Designing a minibinder for ribose-phosphate diphosphokinase

How can a small helical protein cover a nonpolar surface while also accommodating the charges around it? That is the problem posed by this site on ribose-phosphate diphosphokinase from Opisthokonta, where hydrophobic side chains from a helix, strands and loops lie beside arginines, aspartates and histidines. All structures here are computer-generated, and the effects on binding are predicted from them, not measured.

Target sequence: MLGATSLKIFSGSSHPELAELIAKRIGLSVSPSECTENGCGETVVRINESVREADVYIVNSGCASSDGTVSVNTALMELCIMIHACKIASAKRITAVIPLYPYSRQDRKDKGRAPISAKLVANMIQQSGCDHVITMDLHASQIQGFFDCPVDNVRLAVL

Starting binder, 64 residues: NSEREEEIERIVELFMYNPEFIEDLATMIALIILLRAGDPDDERTREIRERARERIAEIERRLQ

A model of the two together, with the target as the first chain:
Amino acid sequence: MLGATSLKIFSGSSHPELAELIAKRIGLSVSPSECTENGCGETVVRINESVREADVYIVNSGCASSDGTVSVNTALMELCIMIHACKIASAKRITAVIPLYPYSRQDRKDKGRAPISAKLVANMIQQSGCDHVITMDLHASQIQGFFDCPVDNVRLAVL
Amino acid sequence: NSEREEEIERIVELFMYNPEFIEDLATMIALIILLRAGDPDDERTREIRERARERIAEIERRLQ
């Protein structure tokens, strides 16, 4: 039993299979939502069940989908819009689950005065209204320091 | 610097193309969610949270 608060998992389009696996291991189904594109190319999100007072986890990866139909930029906008939709619908807590963080390689200035895009991305995610972040720890990232909210890192040994 | 880029590329490749990596990642994320879910002072979920911590430690040892 997960306490008194309802636990809900939503998924964007970049890696829906991973979201399904996460939900299955928790003993849940992914909650219904729709991420589509309108005629002008804008990302449109619909959350298809109540999130009021729920502990909401939103899963989307900062990586293009395997079939190439969802860009990293679309995945980022889906995440931000889904967070915002849950916030205005009075979710109790919103956690952004970002298995692969978008723009993580752009996390420091170089000599050419290039922007730190990973910081901009963090600002977008936070401003959308999340209370926590879960993301994979890539060891070379200052990304945790870009967030004012707690970040939980998944550390996986790789070959 | 090139070592960091190679490691990130390996991780992205595993994420994109390795089903076992995806299964392990899903398990770790699920356990983190279970560990964080609910009231940390709630006695009703204490055993679930303790089992989640033990499972995370086991996975981390296996992956080292």

At the start, binder helix 1 lies along the target's loops, while helix 2 rests against the target's helix and strands. Each mutant is made from, and compared with, the parent sequence, meaning the best design so far. Mutations always refer to the binder.

1. Problem: What do R10N and I48L do to the starting design? Solution: They are predicted to leave binding about the same, so the parent sequence stays. Position 10 in helix 1 has no lasting target contact as arginine or asparagine. In helix 3, L48 newly reaches target R25, without a net benefit.

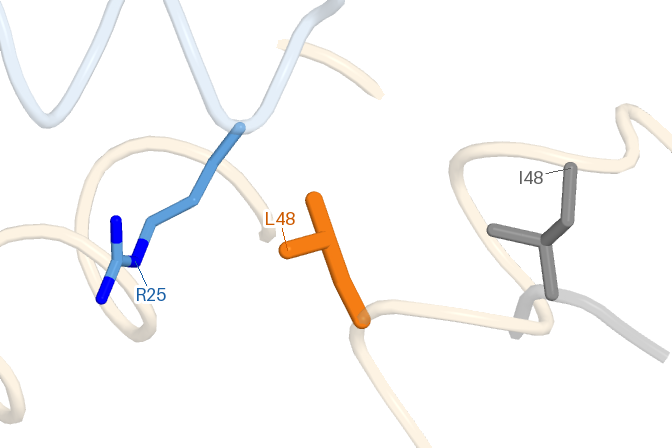
I48L beside target R25, with the old side chain overlaid in gray, the new one in orange and the target residue in blue. Throughout, dashed lines are the polar contacts of just the one model drawn; the text follows the consensus of the predictions, so the two can differ.

2. Problem: How does helix 1 respond to R4I and E5D? Solution: Predicted binding hardly changes, and neither mutation is kept. Binder R4 loses its salt bridge to target D107, and the shorter D5 only grazes target R105, the salt-bridge partner of E5. Removing R4 also removes a positive charge near target R108, which may offset the losses.

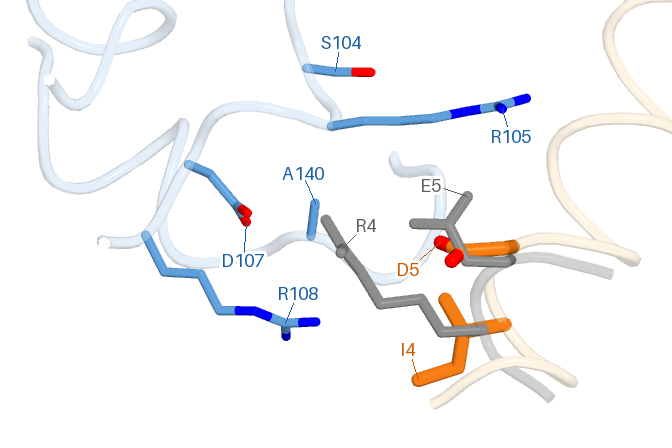
R4I and E5D with target S104, R105, D107, R108 and A140.

3. Problem: What follows from A30L and R44S? Solution: This mutant is predicted to diminish binding and is set aside. In helix 2, L30 touches target R25 as well as I26, but neighboring binder residues A26, I33 and L34 lose contact with target I22, L7 and I26, respectively. Position 44 stays off the interface, so the likelier cause is a bulky leucine disturbing a close fit between helices.

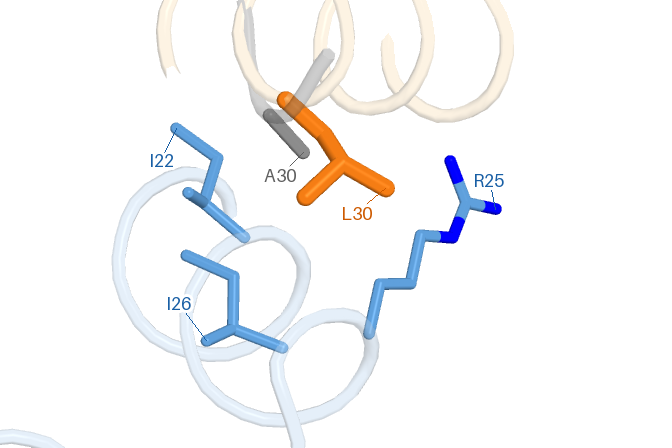
A30L with target I22, R25 and I26.

4. Problem: How does the complex fare with F21M and R36F? Solution: The pair is predicted to destabilize it and is dropped. M21 loses the contact that the binder's phenylalanine makes with target M136. F36 lies against target H132, I134 and D152, but cannot form arginine's salt bridge to D152. Either loss could matter, and binder F15 also slips away from target H15 and L18.

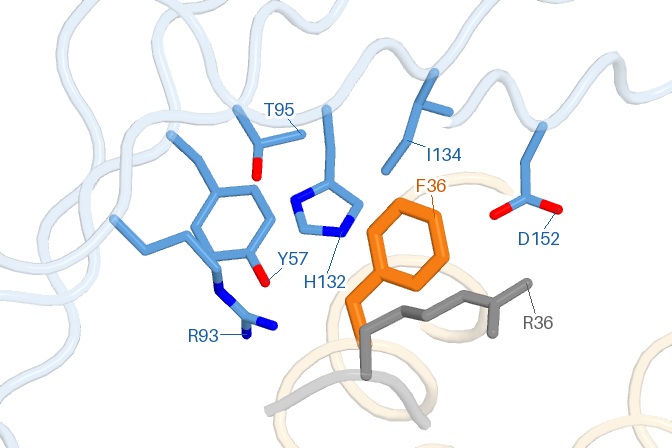
R36F among target Y57, H132, I134 and D152.

5. Problem: What happens when E5D is paired with T27N? Solution: No real change in binding is predicted, and the parent sequence stands. Binder D5 again gives up the salt bridge to target R105. N27 preserves threonine's hydrogen bond to target R25 and also leans against it, suggesting that either small polar side chain can serve here.

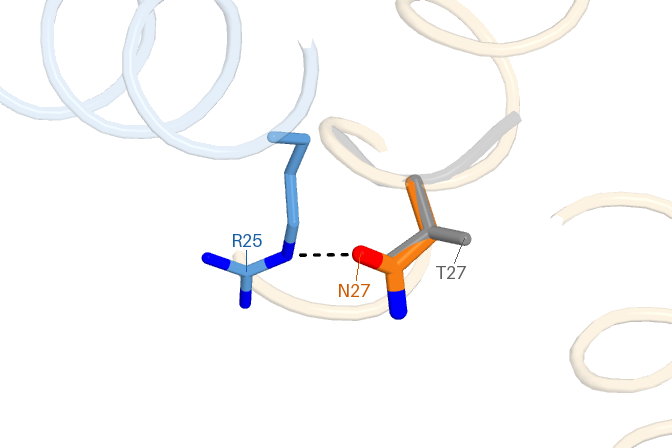
T27N next to target R25.

6. Problem: What is the effect of F15N with L34V? Solution: Together they are predicted to diminish binding, so neither is retained. The binder's F15 ring nestles among target H15, L18, S61, P99 and L100, whereas asparagine holds none of these contacts. V34 only brushes target I26, and the binder shifts position. Emptying the ring's pocket is a plausible main cause, though the shorter valine may contribute.

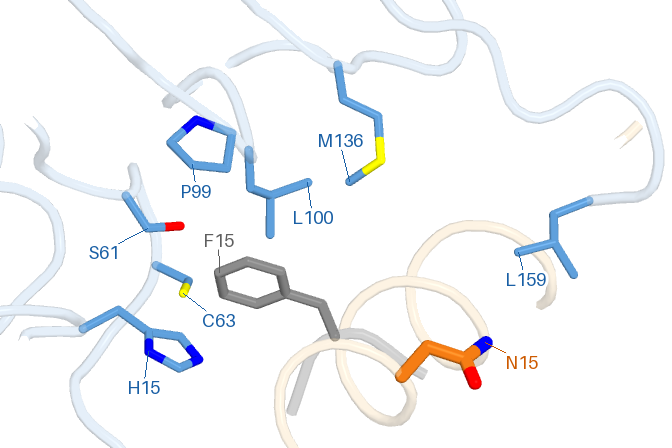
F15N with target H15, S61, P99 and L100.

7. Problem: Where do R4L and R36K leave the design? Solution: The modelled complex is about as stable as before, and the parent sequence remains. Binder L4 forfeits the salt bridge to target D107. K36 maintains the one to target D152, although it sits near the positive target R93. Lysine seems an adequate substitute for arginine here.

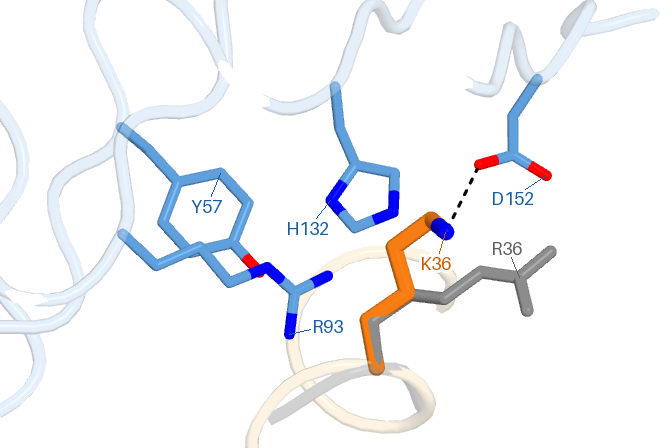
R36K with target Y57, R93, H132 and D152.

8. Problem: What comes of E9D and A52L? Solution: They are predicted to boost binding, and this mutant becomes the parent sequence. Binder E9 only skims target R105, but the shorter D9 forms a salt bridge with it. In helix 3, L52 reaches target R25, which alanine does not. Better charge placement and added packing could each help, and their shares cannot be separated.

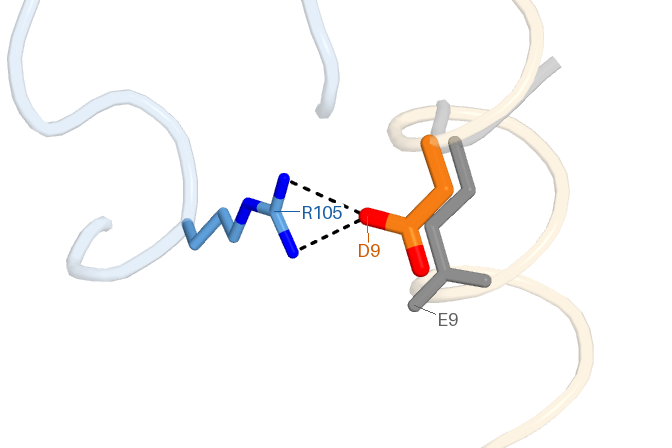
E9D beside target R105.

9. Problem: How do I29H and R44A affect this parent sequence? Solution: Binding is predicted to stay level, and they are not adopted. Binder I29 touches target I22 and V97, while H29 keeps I22 and trades V97 for P99 and V154. The ring may fill enough space to make up for its polarity. A44 loses only a glancing contact with target G27.

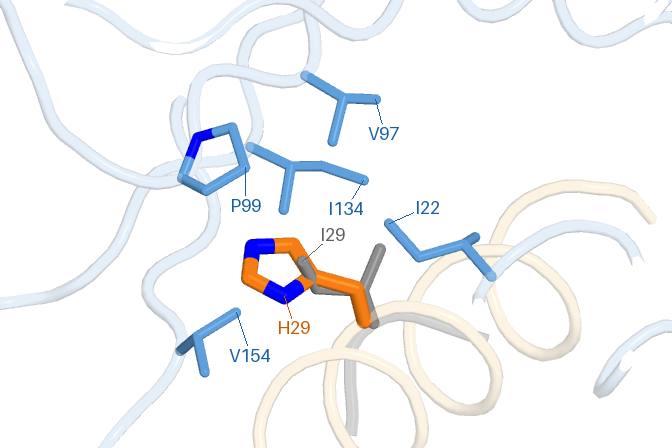
I29H among target I22, V97, P99 and V154.

10. Problem: What do E23L and I32V do in helix 2? Solution: Their predicted effect is neutral, so the parent sequence is unchanged. Binder L23 still rests on target L21 but has no salt bridge to target R25, suggesting that this charge pair is dispensable. The smaller V32 retains isoleucine's contacts with target I134 and D152.

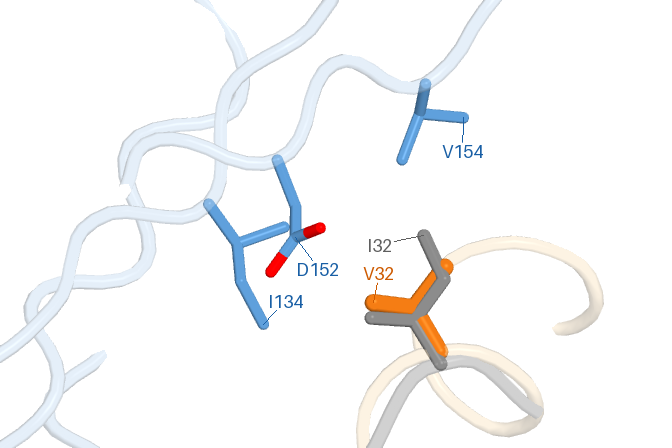
I32V with target I134, D152 and V154.

11. Problem: What results from I8R together with E23G? Solution: The mutant is predicted to destabilize the complex and is discarded. Binder I8 lies against target R105 and H139, but R8 finds no stable partner, perhaps because R105 repels it. G23 scarcely reaches target L21 and R25. Since E23L gives up the same salt bridge without evident cost, any harm from glycine more likely reflects lost packing or a floppier helix.

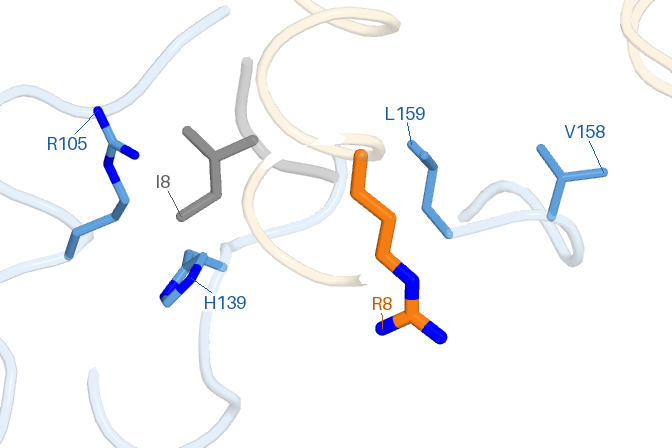
I8R with target R105, H139, V158 and L159.

12. Problem: How does the binder fare with E7R and I11M? Solution: These mutations are predicted to stabilize the complex, and both join the parent sequence. Binder E7 has no regular partner, whereas R7 lies along target H139 and hydrogen-bonds to it. M11 exchanges isoleucine's contact with target L159 for L100 and M136, a nonpolar patch that may suit its flexible chain. Either mutation, or both, could supply the gain.

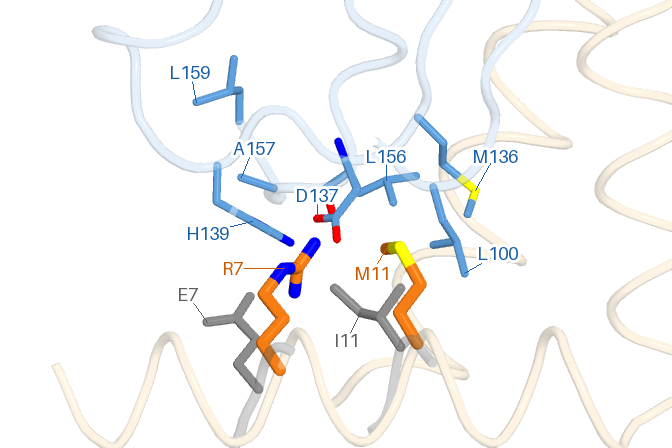
E7R and I11M with target L100, M136, H139 and L159.

13. Problem: What is the consequence of E5N and F21L? Solution: They are predicted to diminish binding sharply and are left behind. Binder N5 loses the salt bridge to target R105, and L21 loses a faint contact with target M136. Binder M11, M16 and I22 also part from target M136, C63 and L18, respectively. The direct losses hardly explain so large a drop, but F21 may help to position its neighbors.

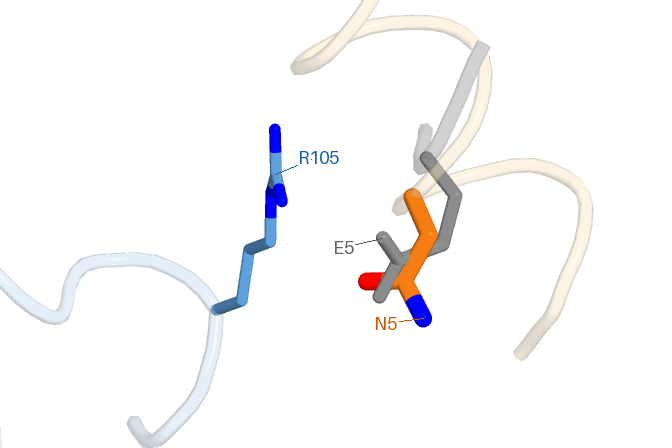
E5N near target R105.

14. Problem: What changes with D9A and I56V? Solution: Predicted stability is much the same, and the parent sequence keeps D9 and I56. Alanine removes the salt bridge to target R105, while position 56 moves from target V154 to V158. A new salt bridge between binder E60 and target R155 may compensate, or the one made by D9 may simply be worth little.

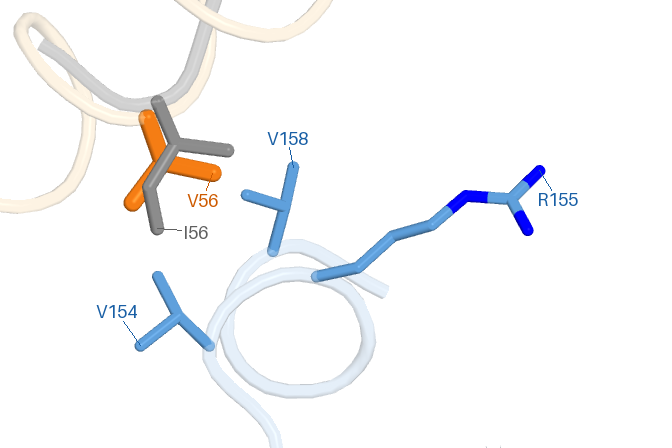
I56V with target V154, R155 and V158.

15. Problem: How do V12S and E23N play out? Solution: They are predicted neither to boost nor to diminish binding appreciably, and are not carried forward. Position 12 touches the target only lightly in either form. Binder N23 leaves target L21 and replaces the salt bridge to target R25 with a hydrogen bond. Binder E5 also loses its bridge to target R105, again with no evident net cost.

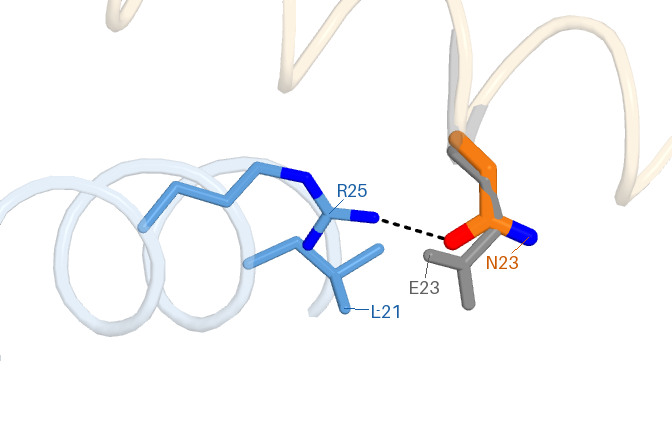
E23N beside target L21 and R25.

16. Problem: What does R4I do in the company of L25A? Solution: The combination is predicted to destabilize the complex, so the parent sequence holds. Binder I4 meets target H139 but gives up arginine's bonds to target D107 and the S104 backbone. Binder A25 still touches target M136 but falls short of target L18. R4I is tolerated in mutant 2, albeit in an earlier parent sequence, so suspicion falls on the loss of leucine's bulk.

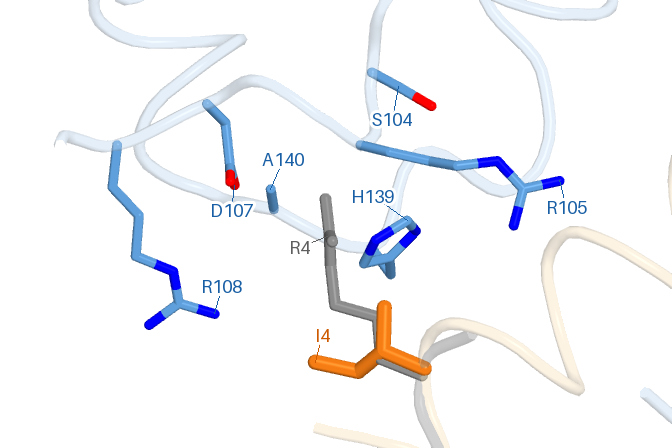
R4I with target S104, D107, R108 and H139.

17. Problem: What happens with the tyrosine mutations F15Y and A26Y? Solution: This pair is predicted to diminish binding and is not kept. Binder Y15 hydrogen-bonds to target H15 and S61 but leaves P99, and Y26 gains target L18 while losing R25. Meanwhile, binder I22 loses contact with target H15 and L18. The larger side chains may crowd their neighbors, although neither can be blamed alone.

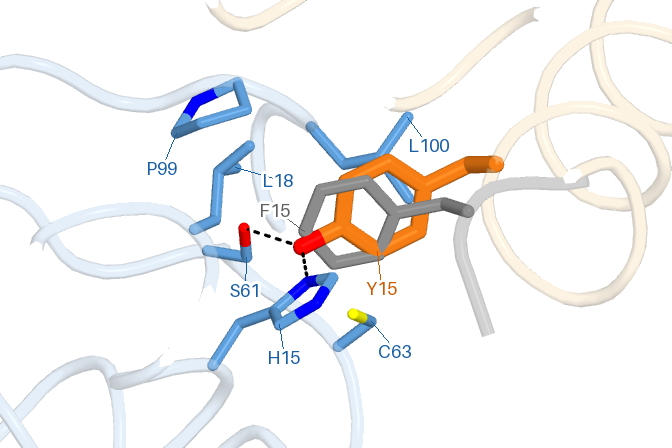
F15Y among target H15, L18, S61, C63, P99 and L100.

18. Problem: How does the interface respond to R4D and I32A? Solution: Binding is predicted to be essentially unchanged, and the parent sequence stays. With its charge reversed, binder position 4 pairs with target R108 instead of D107, so this loop offers a partner for either sign. A32 retains only slight contact with target I134, a loss that appears tolerable or is offset elsewhere.

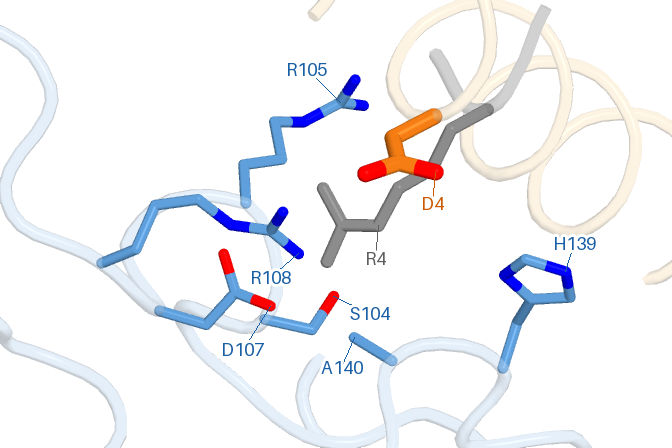
R4D with target S104, R105, D107 and R108.

The best design overall is mutant 12, which carries E7R, E9D, I11M and A52L. Together these are predicted to boost binding over the start, and the interface is modelled with confidence.

Final binder: NSEREERIDRMVELFMYNPEFIEDLATMIALIILLRAGDPDDERTREIRERLRERIAEIERRLQ

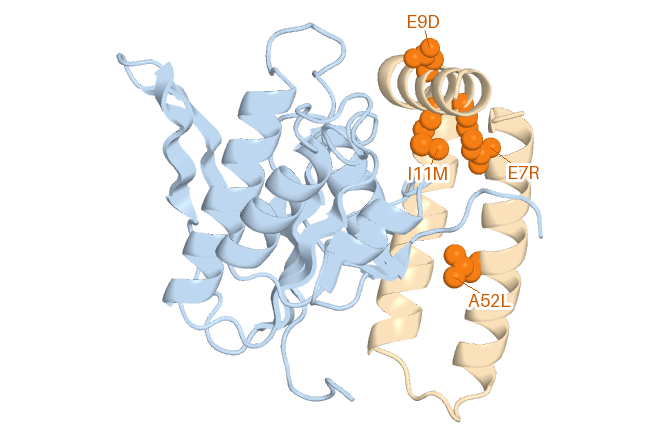
The final complex, with the target in pale blue, the binder in pale orange and the side chains that differ from the start as orange spheres.

What does this target want from a binder? The predictions favor a closely fitted nonpolar center. That means phenylalanine at binder position 15, in the pocket around target L18, P99 and L100, and leucine at 25, spanning target L18 and M136. Small alanines at 26 and 30 suit the approach to the target's helix, with binder I29, I33 and L34 extending the hydrophobic face. Binder F21 seems worth keeping despite its light contact, since both mutants that replace it are predicted to lose binding strength.

Around that center, the predictions favor binder R7 and M11 together, facing target H139 and the L100 and M136 patch, and binder D9 and L52 together, facing target R105 and R25. A positive side chain appears to suit binder position 36. Positions 4 and 32 are more forgiving, 29 accepts histidine, and individual salt bridges at the rim often look expendable.

The changes to avoid are those seen in mutants predicted to destabilize the complex: asparagine or tyrosine at binder position 15, methionine or leucine at 21, alanine at 25, bulk at 26 or 30, arginine at 8, glycine at 23 and phenylalanine at 36. Because every mutation comes with a partner, these single-position preferences remain inferences.